The target was a bacterial holo-[acyl-carrier-protein] synthase.

Target sequence: MIIGIGVDIVNVSRLKASVERFGDRFLKRVFTARELQDCLGNANQFEKLAARFAAKEAVVKAIGIGLRNGITWQDVEVRNDGMGKPEIHSYGKCKQMLHVLSVSRMHVSLSHDTDTAIAMIVLEKKTY

Starting antibody Fv, with VH and VL each numbered sequentially: VH: DVQLQESGPSLVKPSQTLSLTCSVTGDSVTSYLWSWIRKFPGNRLEYMGFVDSDGEKGYNPSLKSRISITRDTSKNQYYLDLNSVTTEDTATYYCANSVTGYWGQGTLVTVSA VL: DIVLTQSPATLSVTPGNSVSLSCRASQSLGVYLHWYQQKSHESPRLLIKYFALRQSGIPSRFSGSGSGTDFTLSINSVETEDFGMYFCQQSEDSYQTFGGGTKLEIK

Co-folded model of the target and the binder:
Amino acid sequence: MIIGIGVDIVNVSRLKASVERFGDRFLKRVFTARELQDCLGNANQFEKLAARFAAKEAVVKAIGIGLRNGITWQDVEVRNDGMGKPEIHSYGKCKQMLHVLSVSRMHVSLSHDTDTAIAMIVLEKKTY
Amino acid sequence: DVQLQESGPSLVKPSQTLSLTCSVTGDSVTSYLWSWIRKFPGNRLEYMGFVDSDGEKGYNPSLKSRISITRDTSKNQYYLDLNSVTTEDTATYYCANSVTGYWGQGTLVTVSA
Amino acid sequence: DIVLTQSPATLSVTPGNSVSLSCRASQSLGVYLHWYQQKSHESPRLLIKYFALRQSGIPSRFSGSGSGTDFTLSINSVETEDFGMYFCQQSEDSYQTFGGGTKLEIK
């Protein structure tokens, strides 16, 4: 049973501007070390990071009835599985909220074009 | 285009304060993180510190007791003050945008009696 | 303090040959290793950011590689304009450090 859907759109140039304003400290605050390892050093690094930023926001939106209070950017991590498909790993307050809501699966889809990245999240609850 | 230009004295006496200005053109000083970096005789580079877009600062621990980096948004400038200089502070001083990797031309400062 | 050790200190090469410059860190840097070039009487020029990303306007003969504590700048088919100093820089911590540099000179 689907119990939440979230979508978020991130401007790639605006994300890049945040790095220019605050340096690498911004990246370390928002993204996990694994996400940075996967994205930085590639020609499309800011598109990749923007999609992951959108995913973090989309998770919070998909929870919907909870608050963002206490959820950090580091609580949501985008990884690729063995097939290269994106998946979400949750930590901290985000993980607690997903458990309270009885979420059994989280689906993610990422896309980017030109200066825009998008992420979509679907939360499922197990049905008996 | 963002451009950086260092200005200040070329000669400073020991124990005085070295004060340098970086003039920024082509964009606002509040749009970027800004750094001071110096190059000693013998080609050794030393990162001195930064000021970010919100005015937060970070300094090289070896300089922390002597260094101050400030900015003036109305003049579109940022500054280096280095207290209690010695002859070991003789170097070419650069202002830089640490993210884009663009540097000013550099200014040689000699510390001697 | 993160120490960056560059080797060799000087590298003599005939134009047309390929070279590799080494930077070794005292602790893991993740992706936060960058490469600069500085020619005589010029300001430093950023070549490679985040260990491997060649910056706009940098010729394709420059490439960066490495991981953890060991990083390499490679120049395929050195040209006469490539002679000068090369520095690695880390941004893993809040204050950054540079390597001692490698001088690339004509053989």
């Amino acid at each position: 049973m689907i119990i939440g859907i979230g979508v978020d759109i991130v401007n790639v140039s605006r994300l890049k501007a945040s790095v220019e304003r605050f340096g690498d400290r911004f990246l370390k605050r928002v993204f996990t070390a694994r996400e940075l390892q996967d994205c930085l050093g590639n020609a499309n690094q800011f598109e990749k990071l923007a999609a992951r930023f959108a995913a973090k926001e989309a998770v919070v939106k998909a929870i919907g009835i909870g608050l963002r209070n206490g959820i950090t950017w580091q609580d949501v991590e985008v990884r690729n599985d063995g097939m290269g498909k994106p998946e979400i790993h949750s930590y901290g307050k985000c993980k607690q909220m997903l458990h309270v809501l009885s979420v059994s699966r989280m689906h993610v889809s990422l896309s980017h074009d030109t200066d825009t990245a998008i992420a979509m999240i679907v939360l499922e609850k197990k049905t008996y | 285009d963002v451009q950086l230009q260092e200005s200040g004295p070329s000669l400073v006496k020991p124990s005085q304060t070295l004060s340098l200005t970086c003039s920024v053109t082509g964009d606002s000083v509040t749009s970027y993180l800004w750094s001071w970096i110096r190059k000693f005789p013998g080609n050794r580079l030393e990162y001195m510190g930064f000021v970010d877009s919100d005015g937060e600062k970070g300094y090289n621990p070896s300089l922390k007791s002597r260094i101050s980096i400030t900015r003036d948004t109305s003049k579109n400038q940022y500054y280096l003050d280095l207290n209690s200089v010695t002859t070991e502070d003789t170097a070419t001083y650069y202002c830089a945008n640490s993210v884009t990797g663009y540097w000013g031309q550099g200014t040689l400062v000699t510390v001697s009696a | 303090d993160i120490v960056l050790t560059q080797s060799p200190a000087t590298l003599s090469v005939t134009p047309g040959n390929s070279v590799s410059l080494s930077c070794r860190a005292s602790q893991s840097l993740g992706v936060y290793l960058h490469w600069y070039q500085q020619k005589s009487h010029e300001s430093p020029r950023l070549l490679i950011k985040y260990f491997a990303l060649r910056q706009s306007g940098i010729p394709s003969r420059f490439s960066g590689s490495g991981s953890g504590t060991d990083f390499t700048l490679s120049i395929n088919s050195v040209e006469t304009e490539d002679f000068g100093m090369y520095f690695c820089q880390q941004s893993e911590d809040s204050y950054q450090t540079f390597g001692g540099g490698t001088k690339l000179e004509i053989k």

Every structure and outcome here was computed, and none comes from a binding experiment.

## Design 1: VL 52 and 91

The first changes were VL A52→V and VL S91→A. The alanine, in CDR-L2, grazed target G41, while the serine, in CDR-L3, hydrogen-bonded to target D24 and, through backbone, to K28.

The design scored far below the starting Fv, which remained the incumbent. No reliable pose emerged. Alanine has no hydroxyl to offer D24, a plausible cost, but the valine may also have contributed.

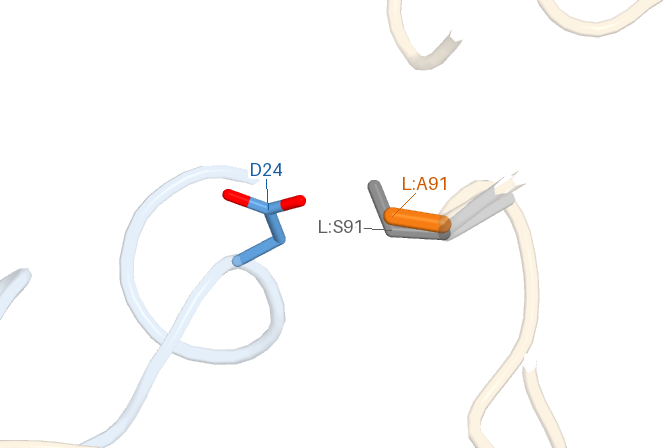
VL S91→A near target D24, laid onto the earlier pose, with the old side chain gray, the new one orange and the target blue. Only one of the repeated predictions is pictured each time, with dashes for its possible hydrogen bonds; the text counts only contacts that most of the models share.

## Design 2: VH 53 and VL 31

Next came VH S53→K and VL V31→I. The CDR-H2 serine lay against target R21 and F22, sharing a backbone hydrogen bond with R21. The CDR-L1 valine rested on target Q37 and L40.

This was a far poorer predicted binder, and the model could not place it with confidence. Both changes added bulk at existing contacts, and the lysine brought positive charge near an arginine, so either could have been responsible.

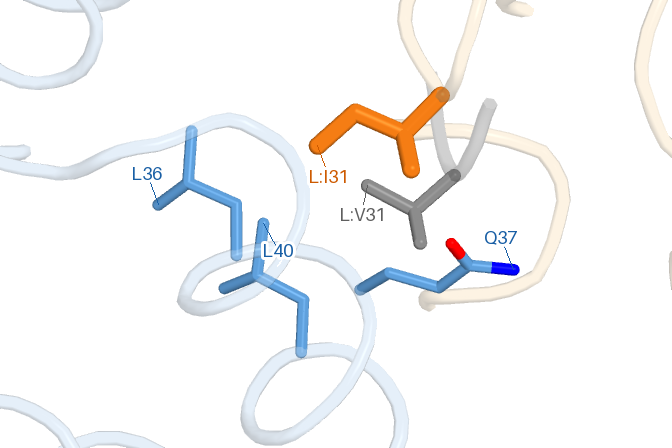
VL V31→I beside target L36, Q37 and L40.

## Design 3: VH 53 and VL 52

VH S53→G removed the side chain lying against target R21 and F22, and VL A52→K lengthened the one that grazed target G41.

The pair was predicted to strengthen binding and was carried forward as the incumbent. VH G53 kept the backbone bond to target R21 and added a second hydrogen bond to that residue, while VL K52 settled against target G41. Glycine may have let the loop fit the helix end more closely, and lysine's flexible chain may have suited the target's loop. Their shares could not be separated.

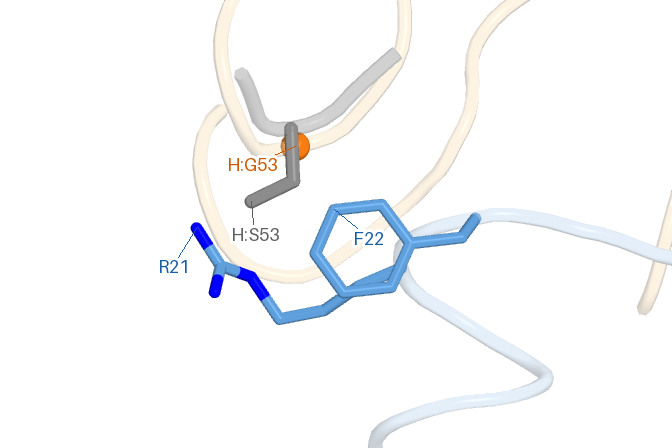
VH S53→G beside target R21 and F22.

## Design 4: VH 33 and 52

Here the changes were VH L33→A and VH D52→F. The CDR-H1 leucine touched target F22 and made backbone hydrogen bonds with E20 and R21. The CDR-H2 aspartate also touched target F22 and formed a salt bridge with R25.

The result scored far below the incumbent. VH A33 retained only the bond to target E20, and VH F52 lay against target F22 and R25 with no charge to offer. VH D54 switched its salt bridge from target R21 to R25, where VH E56 joined it. These new pairings apparently could not repay the lost packing and hydrogen bonds.

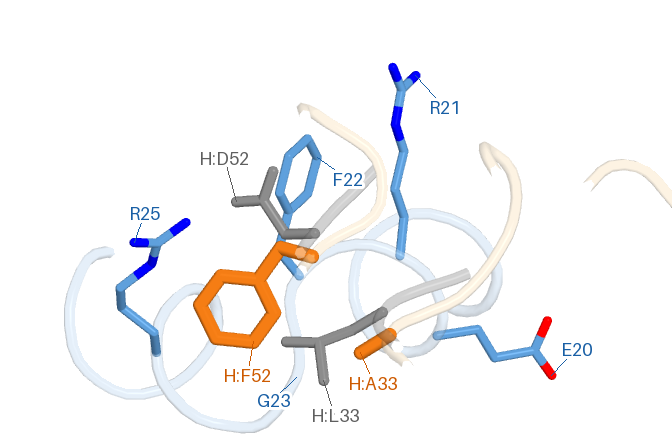
VH L33→A and D52→F with target E20, R21, F22, G23 and R25.

## Design 5: VH 32, VH 50 and VL 50

Three aromatics were replaced: VH Y32→H, VH F50→E and VL Y50→V. The first had rested on target E20 and the second on target R25. The third, in CDR-L2, had hydrogen-bonded to target D24 and contacted L40 and Q45.

Together they were predicted to weaken binding greatly. VH H32 still touched target E20, but VH E50 found no steady partner, despite a charge that might have suited R25. VL V50 reached only target L40, and VL H34 took up a hydrogen bond to target D24. Losing the broad ring surfaces at the two 50 positions was the likelier cause.

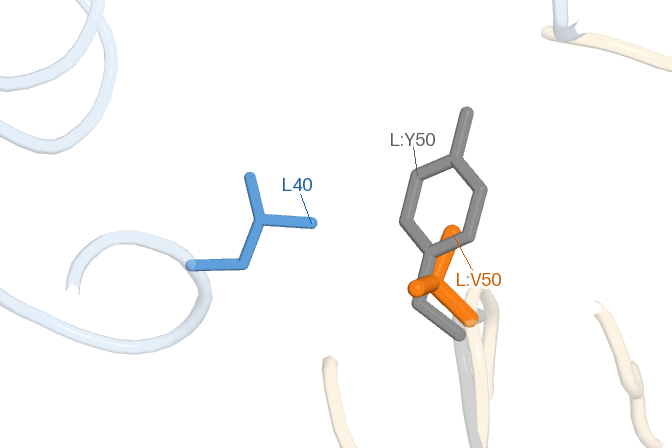
VL Y50→V near target L40, with the old binder laid onto the new pose.

## Design 6: VH 53 and 54

VH G53→E and VH D54→V altered neighbors in CDR-H2. The glycine had made two hydrogen bonds to target R21, and the aspartate had formed a salt bridge with R21 and touched F22.

The design was a much poorer predicted binder. VH E53 touched only target F22, VH V54 had no lasting contact, and VH L33 lost its hold on target E20 and F22. Both long side chains tried at VH 53, of opposite charge, had now appeared in poorer designs. That suggested limited room, although neither was tested alone.

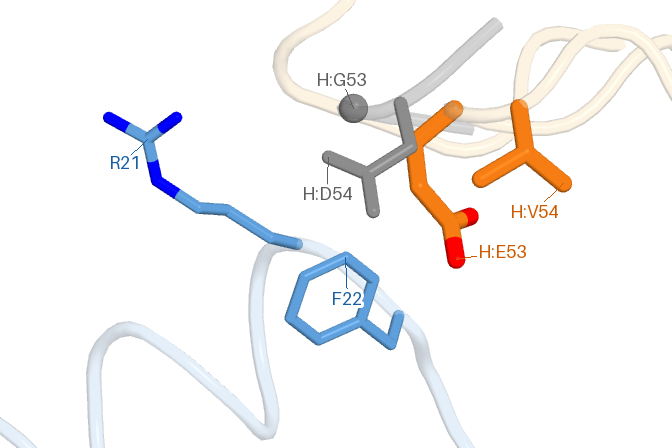
VH G53→E and D54→V beside target R21 and F22.

## Design 7: VL 31 and 32

In CDR-L1, VL V31→A trimmed a contact with target Q37 and L40, and VL Y32→N replaced a ring lying across target D24, K28 and L40.

The design fell far below the incumbent and yielded no dependable pose. Both changes removed nonpolar surface facing target L40, which probably left this patch poorly covered.

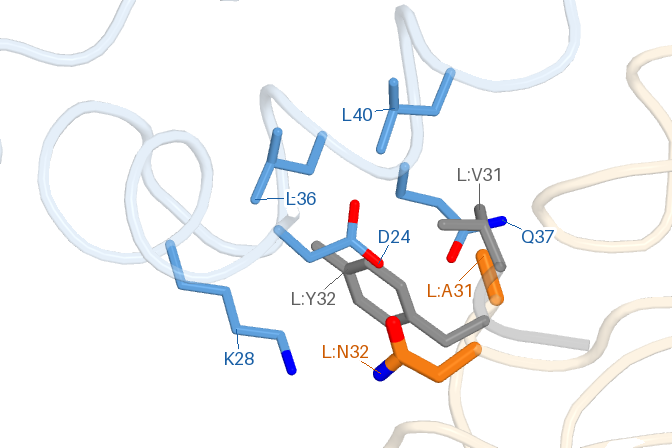
VL V31→A and Y32→N laid onto the earlier pose, with target D24, K28, L36, Q37 and L40.

## Design 8: VL 29, 30 and 32

The same loop received VL L29→V, VL G30→N and VL Y32→F. The leucine had no steady target contact, the glycine brushed target Q37, and the tyrosine covered target D24, K28 and L40.

This was a better predicted binder, and all three changes passed into the new incumbent. VL N30 hydrogen-bonded to the backbone of target A33. VL F32 kept the tyrosine's contacts and added target L36, while VL V29 still had no steady partner. A ring without a hydroxyl may have suited the leucine-lined patch, and the amide may have secured its edge, but no change was isolated.

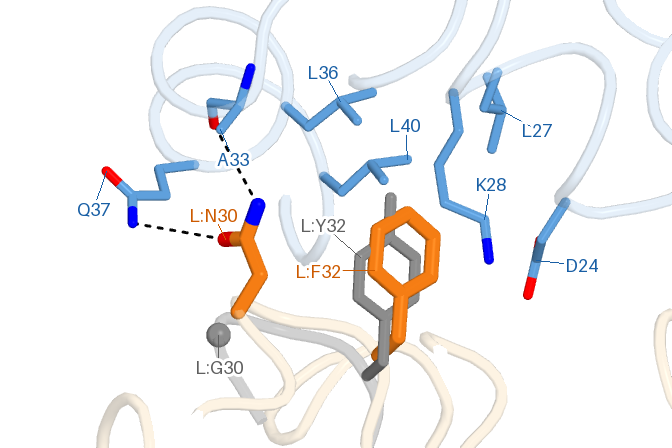
VL G30→N and Y32→F with target D24, L27, K28, A33, L36, Q37 and L40.

## Design 9: VH 32 and VL 91

VH Y32→H returned, this time with VL S91→T. The tyrosine had rested on target E20, and the serine had hydrogen-bonded to target D24 and K28.

The design scored level with the incumbent, which stayed. Both new residues kept those contacts, though VH L33 lost its backbone bond to target R21. Threonine retains the hydroxyl that alanine lacked, which probably explained its tolerance. The result also pointed away from the histidine as the main problem in design 5.

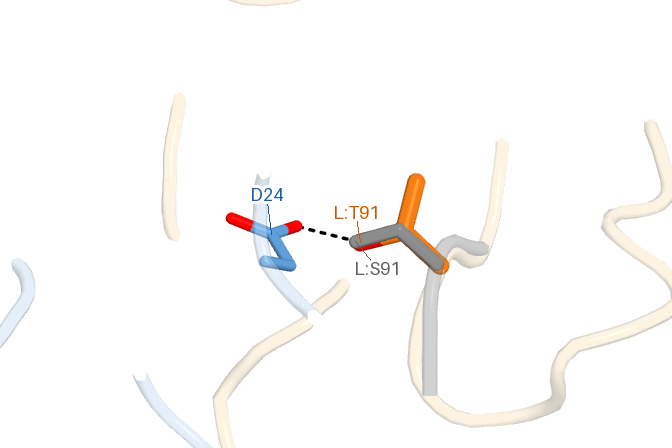
VL S91→T beside target D24.

## Design 10: VH 50 and VL 52

VH F50→W enlarged the ring resting on target R25, and VL K52→V shortened the side chain against target G41.

A large weakening of binding was predicted. VH W50 made no steady target contact, and VL V52 touched target L40 as well as G41. Elsewhere, CDR-H1 lost hydrogen bonds to target E20 and R21. The larger ring may have displaced VH, but valine at VL 52 had also appeared in design 1, so the blame remained unclear.

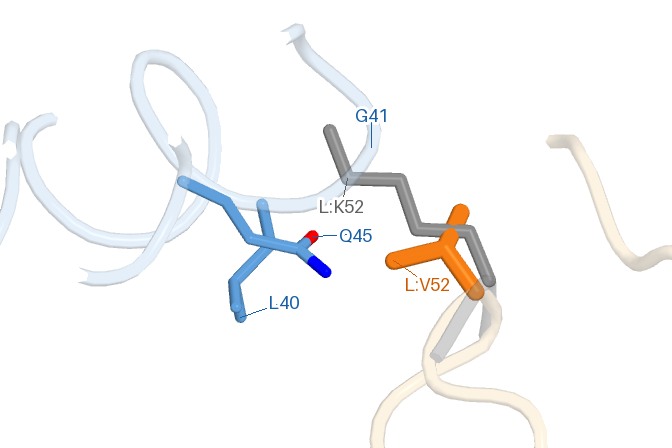
VL K52→V with target L40, G41 and Q45, the old binder laid onto the new pose.

## Design 11: VH 33 and 54

The next pair was VH L33→M and VH D54→E. The leucine had backbone bonds to target E20 and R21, the aspartate had a salt bridge to R21, and both touched target F22.

Predicted binding was essentially unchanged, and neither change was kept. VH M33 preserved the leucine's contacts and added target G23. VH E54 stayed against target F22 but lost the salt bridge. Either that bridge was dispensable or the methionine offset its loss.

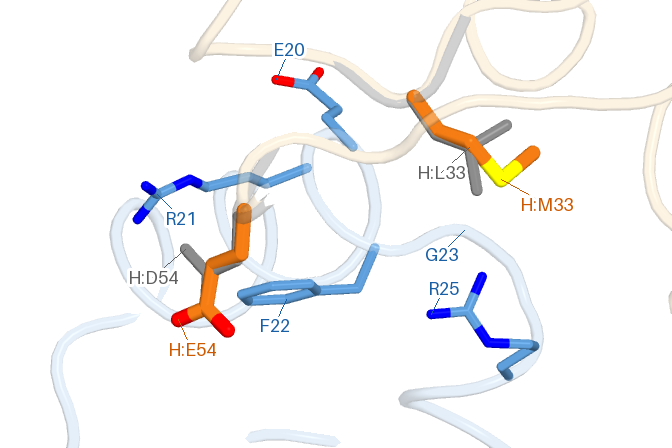
VH L33→M and D54→E with target E20, R21, F22, G23 and R25.

## Design 12: VH 33, VL 91 and VL 92

VH L33→F, at the contact with target E20, R21 and F22, came with VL S91→T and VL E92→F. Both old CDR-L3 residues had backbone-mediated hydrogen bonds to target K28, and the serine also bonded to D24.

The design was neither a better nor a poorer predicted binder, so the incumbent stood. VH F33 added target G23. VL T91 held target D24 but let go of K28, while VL F92 kept its bond to K28 and lay against it. A backbone bond can survive a very different side chain, which may explain the tolerance at VL 92.

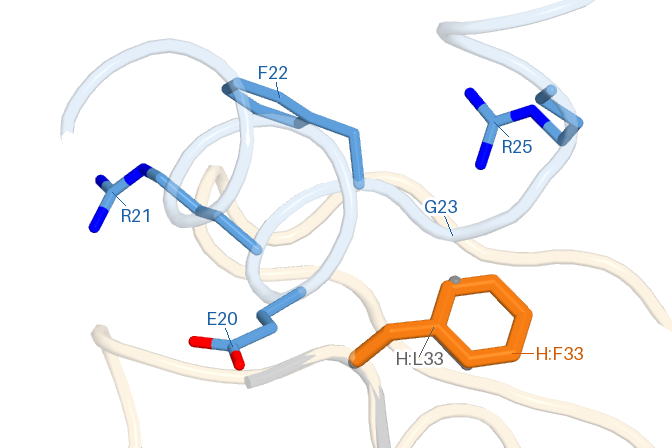
VH L33→F with target E20, R21, F22, G23 and R25.

## Design 13: VH 33, VL 51 and VL 92

VH L33→F and VL E92→F again replaced the residues facing target F22 and K28, respectively. They were joined by VL F51→R, at a CDR-L2 position with no steady target contact.

Again the design scored about even with the incumbent and was set aside. VH F33 reached target G23 but lost the backbone bond to R21. VL F92 lay against target K28, VL S91 lost its bond there, and VL R51 only skimmed target Q37 and L40. Small gains and losses may have canceled.

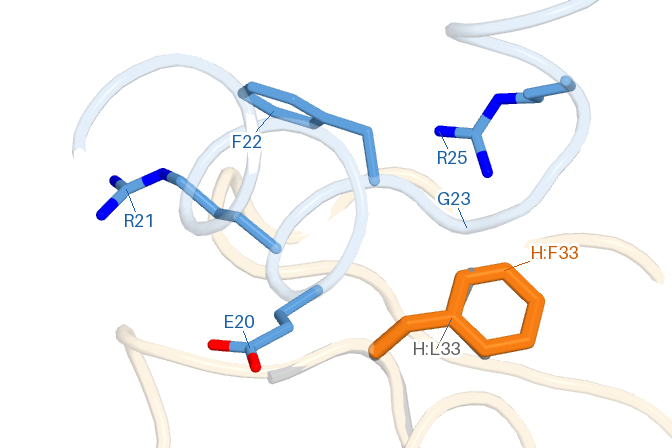
VH L33→F among target E20, R21, F22, G23 and R25.

## Design 14: VH 31, VL 51 and VL 91

VH S31→R changed a CDR-H1 residue that lightly touched target A17, E20 and R21. With it came VL F51→R, where the ring had no steady partner, and VL S91→T, at the bonds to target D24 and K28.

The changes left predicted binding about where it was, and none was retained. VH R31 formed a salt bridge with target E20, VL R51 again skimmed target Q37 and L40, and VL T91 bonded only to target D24. A salt bridge at the rim competes with water and may have added little.

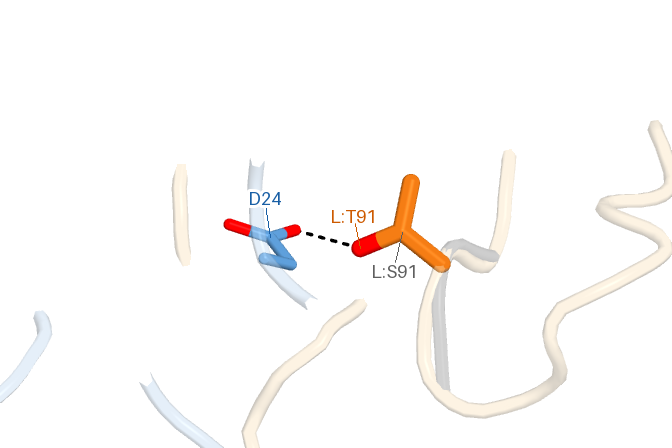
VL S91→T next to target D24.

## Design 15: VH 32, VL 49 and VL 50

VH Y32→W enlarged the ring on target E20, and VL K49→I replaced a framework lysine that grazed target D24. VL Y50→F altered the residue that hydrogen-bonded to target D24 and touched L40 and Q45.

This design scored far below the incumbent, with no trustworthy pose. The VL changes removed both a hydroxyl and a positive charge beside target D24, possibly leaving its carboxylate short of partners. The tryptophan's bulk could also have mattered.

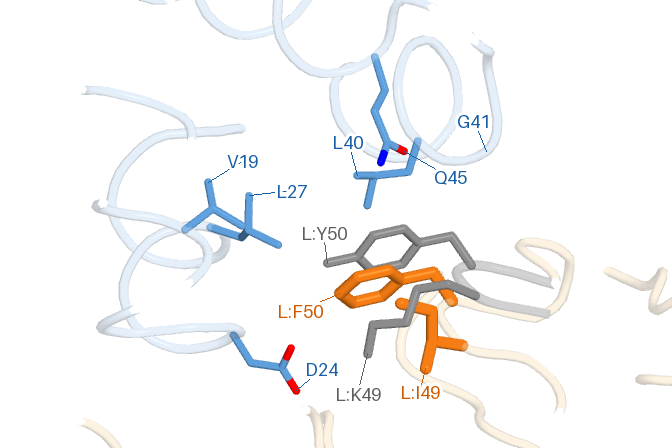
VL K49→I and Y50→F with target V19, D24, L27, L40, G41 and Q45.

## What the target wants

The best overall was design 8, which carried VH S53→G together with VL L29→V, G30→N, Y32→F and A52→K. It was a far better predicted binder than the start, and its interface was modelled with confidence.

Final sequence: VH: DVQLQESGPSLVKPSQTLSLTCSVTGDSVTSYLWSWIRKFPGNRLEYMGFVDGDGEKGYNPSLKSRISITRDTSKNQYYLDLNSVTTEDTATYYCANSVTGYWGQGTLVTVSA VL: DIVLTQSPATLSVTPGNSVSLSCRASQSVNVFLHWYQQKSHESPRLLIKYFKLRQSGIPSRFSGSGSGTDFTLSINSVETEDFGMYFCQQSEDSYQTFGGGTKLEIK

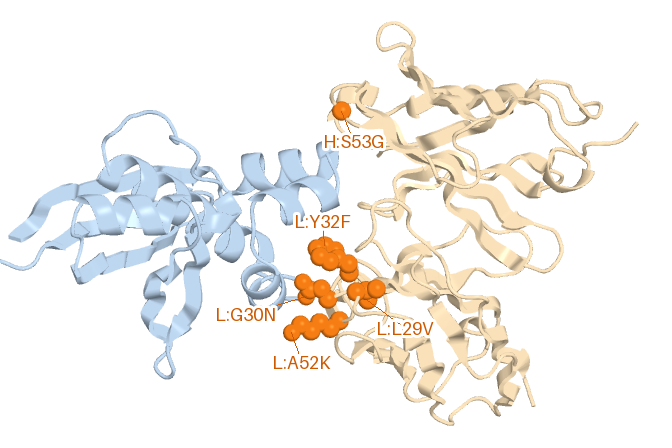
The final complex, with the target pale blue, the binder pale orange and side chains that differ from the start as orange spheres.

Along target E20 to R25, the predictions favored a close backbone fit, with glycine at VH 53 and a sizable nonpolar residue at VH 33 against target F22. They also favored keeping VH F50 and VH D52 on target R25. Either acid served at VH 54, and tyrosine or histidine at VH 32.

Around target D24, they favored hydroxyl donors: tyrosine at VL 50 and serine or threonine at VL 91. Across target A33 to G41, they favored asparagine at VL 30, valine at VL 31, phenylalanine at VL 32 and lysine at VL 52.

The predictions argued against long side chains at VH 53, valine at VL 52, shrinking the central hydrophobic residues and stripping polar partners from target D24. Extra contacts from VH 31, VH 33 or VL 92 brought no clear gain. Because changes always came in groups, each single-position preference remains an inference.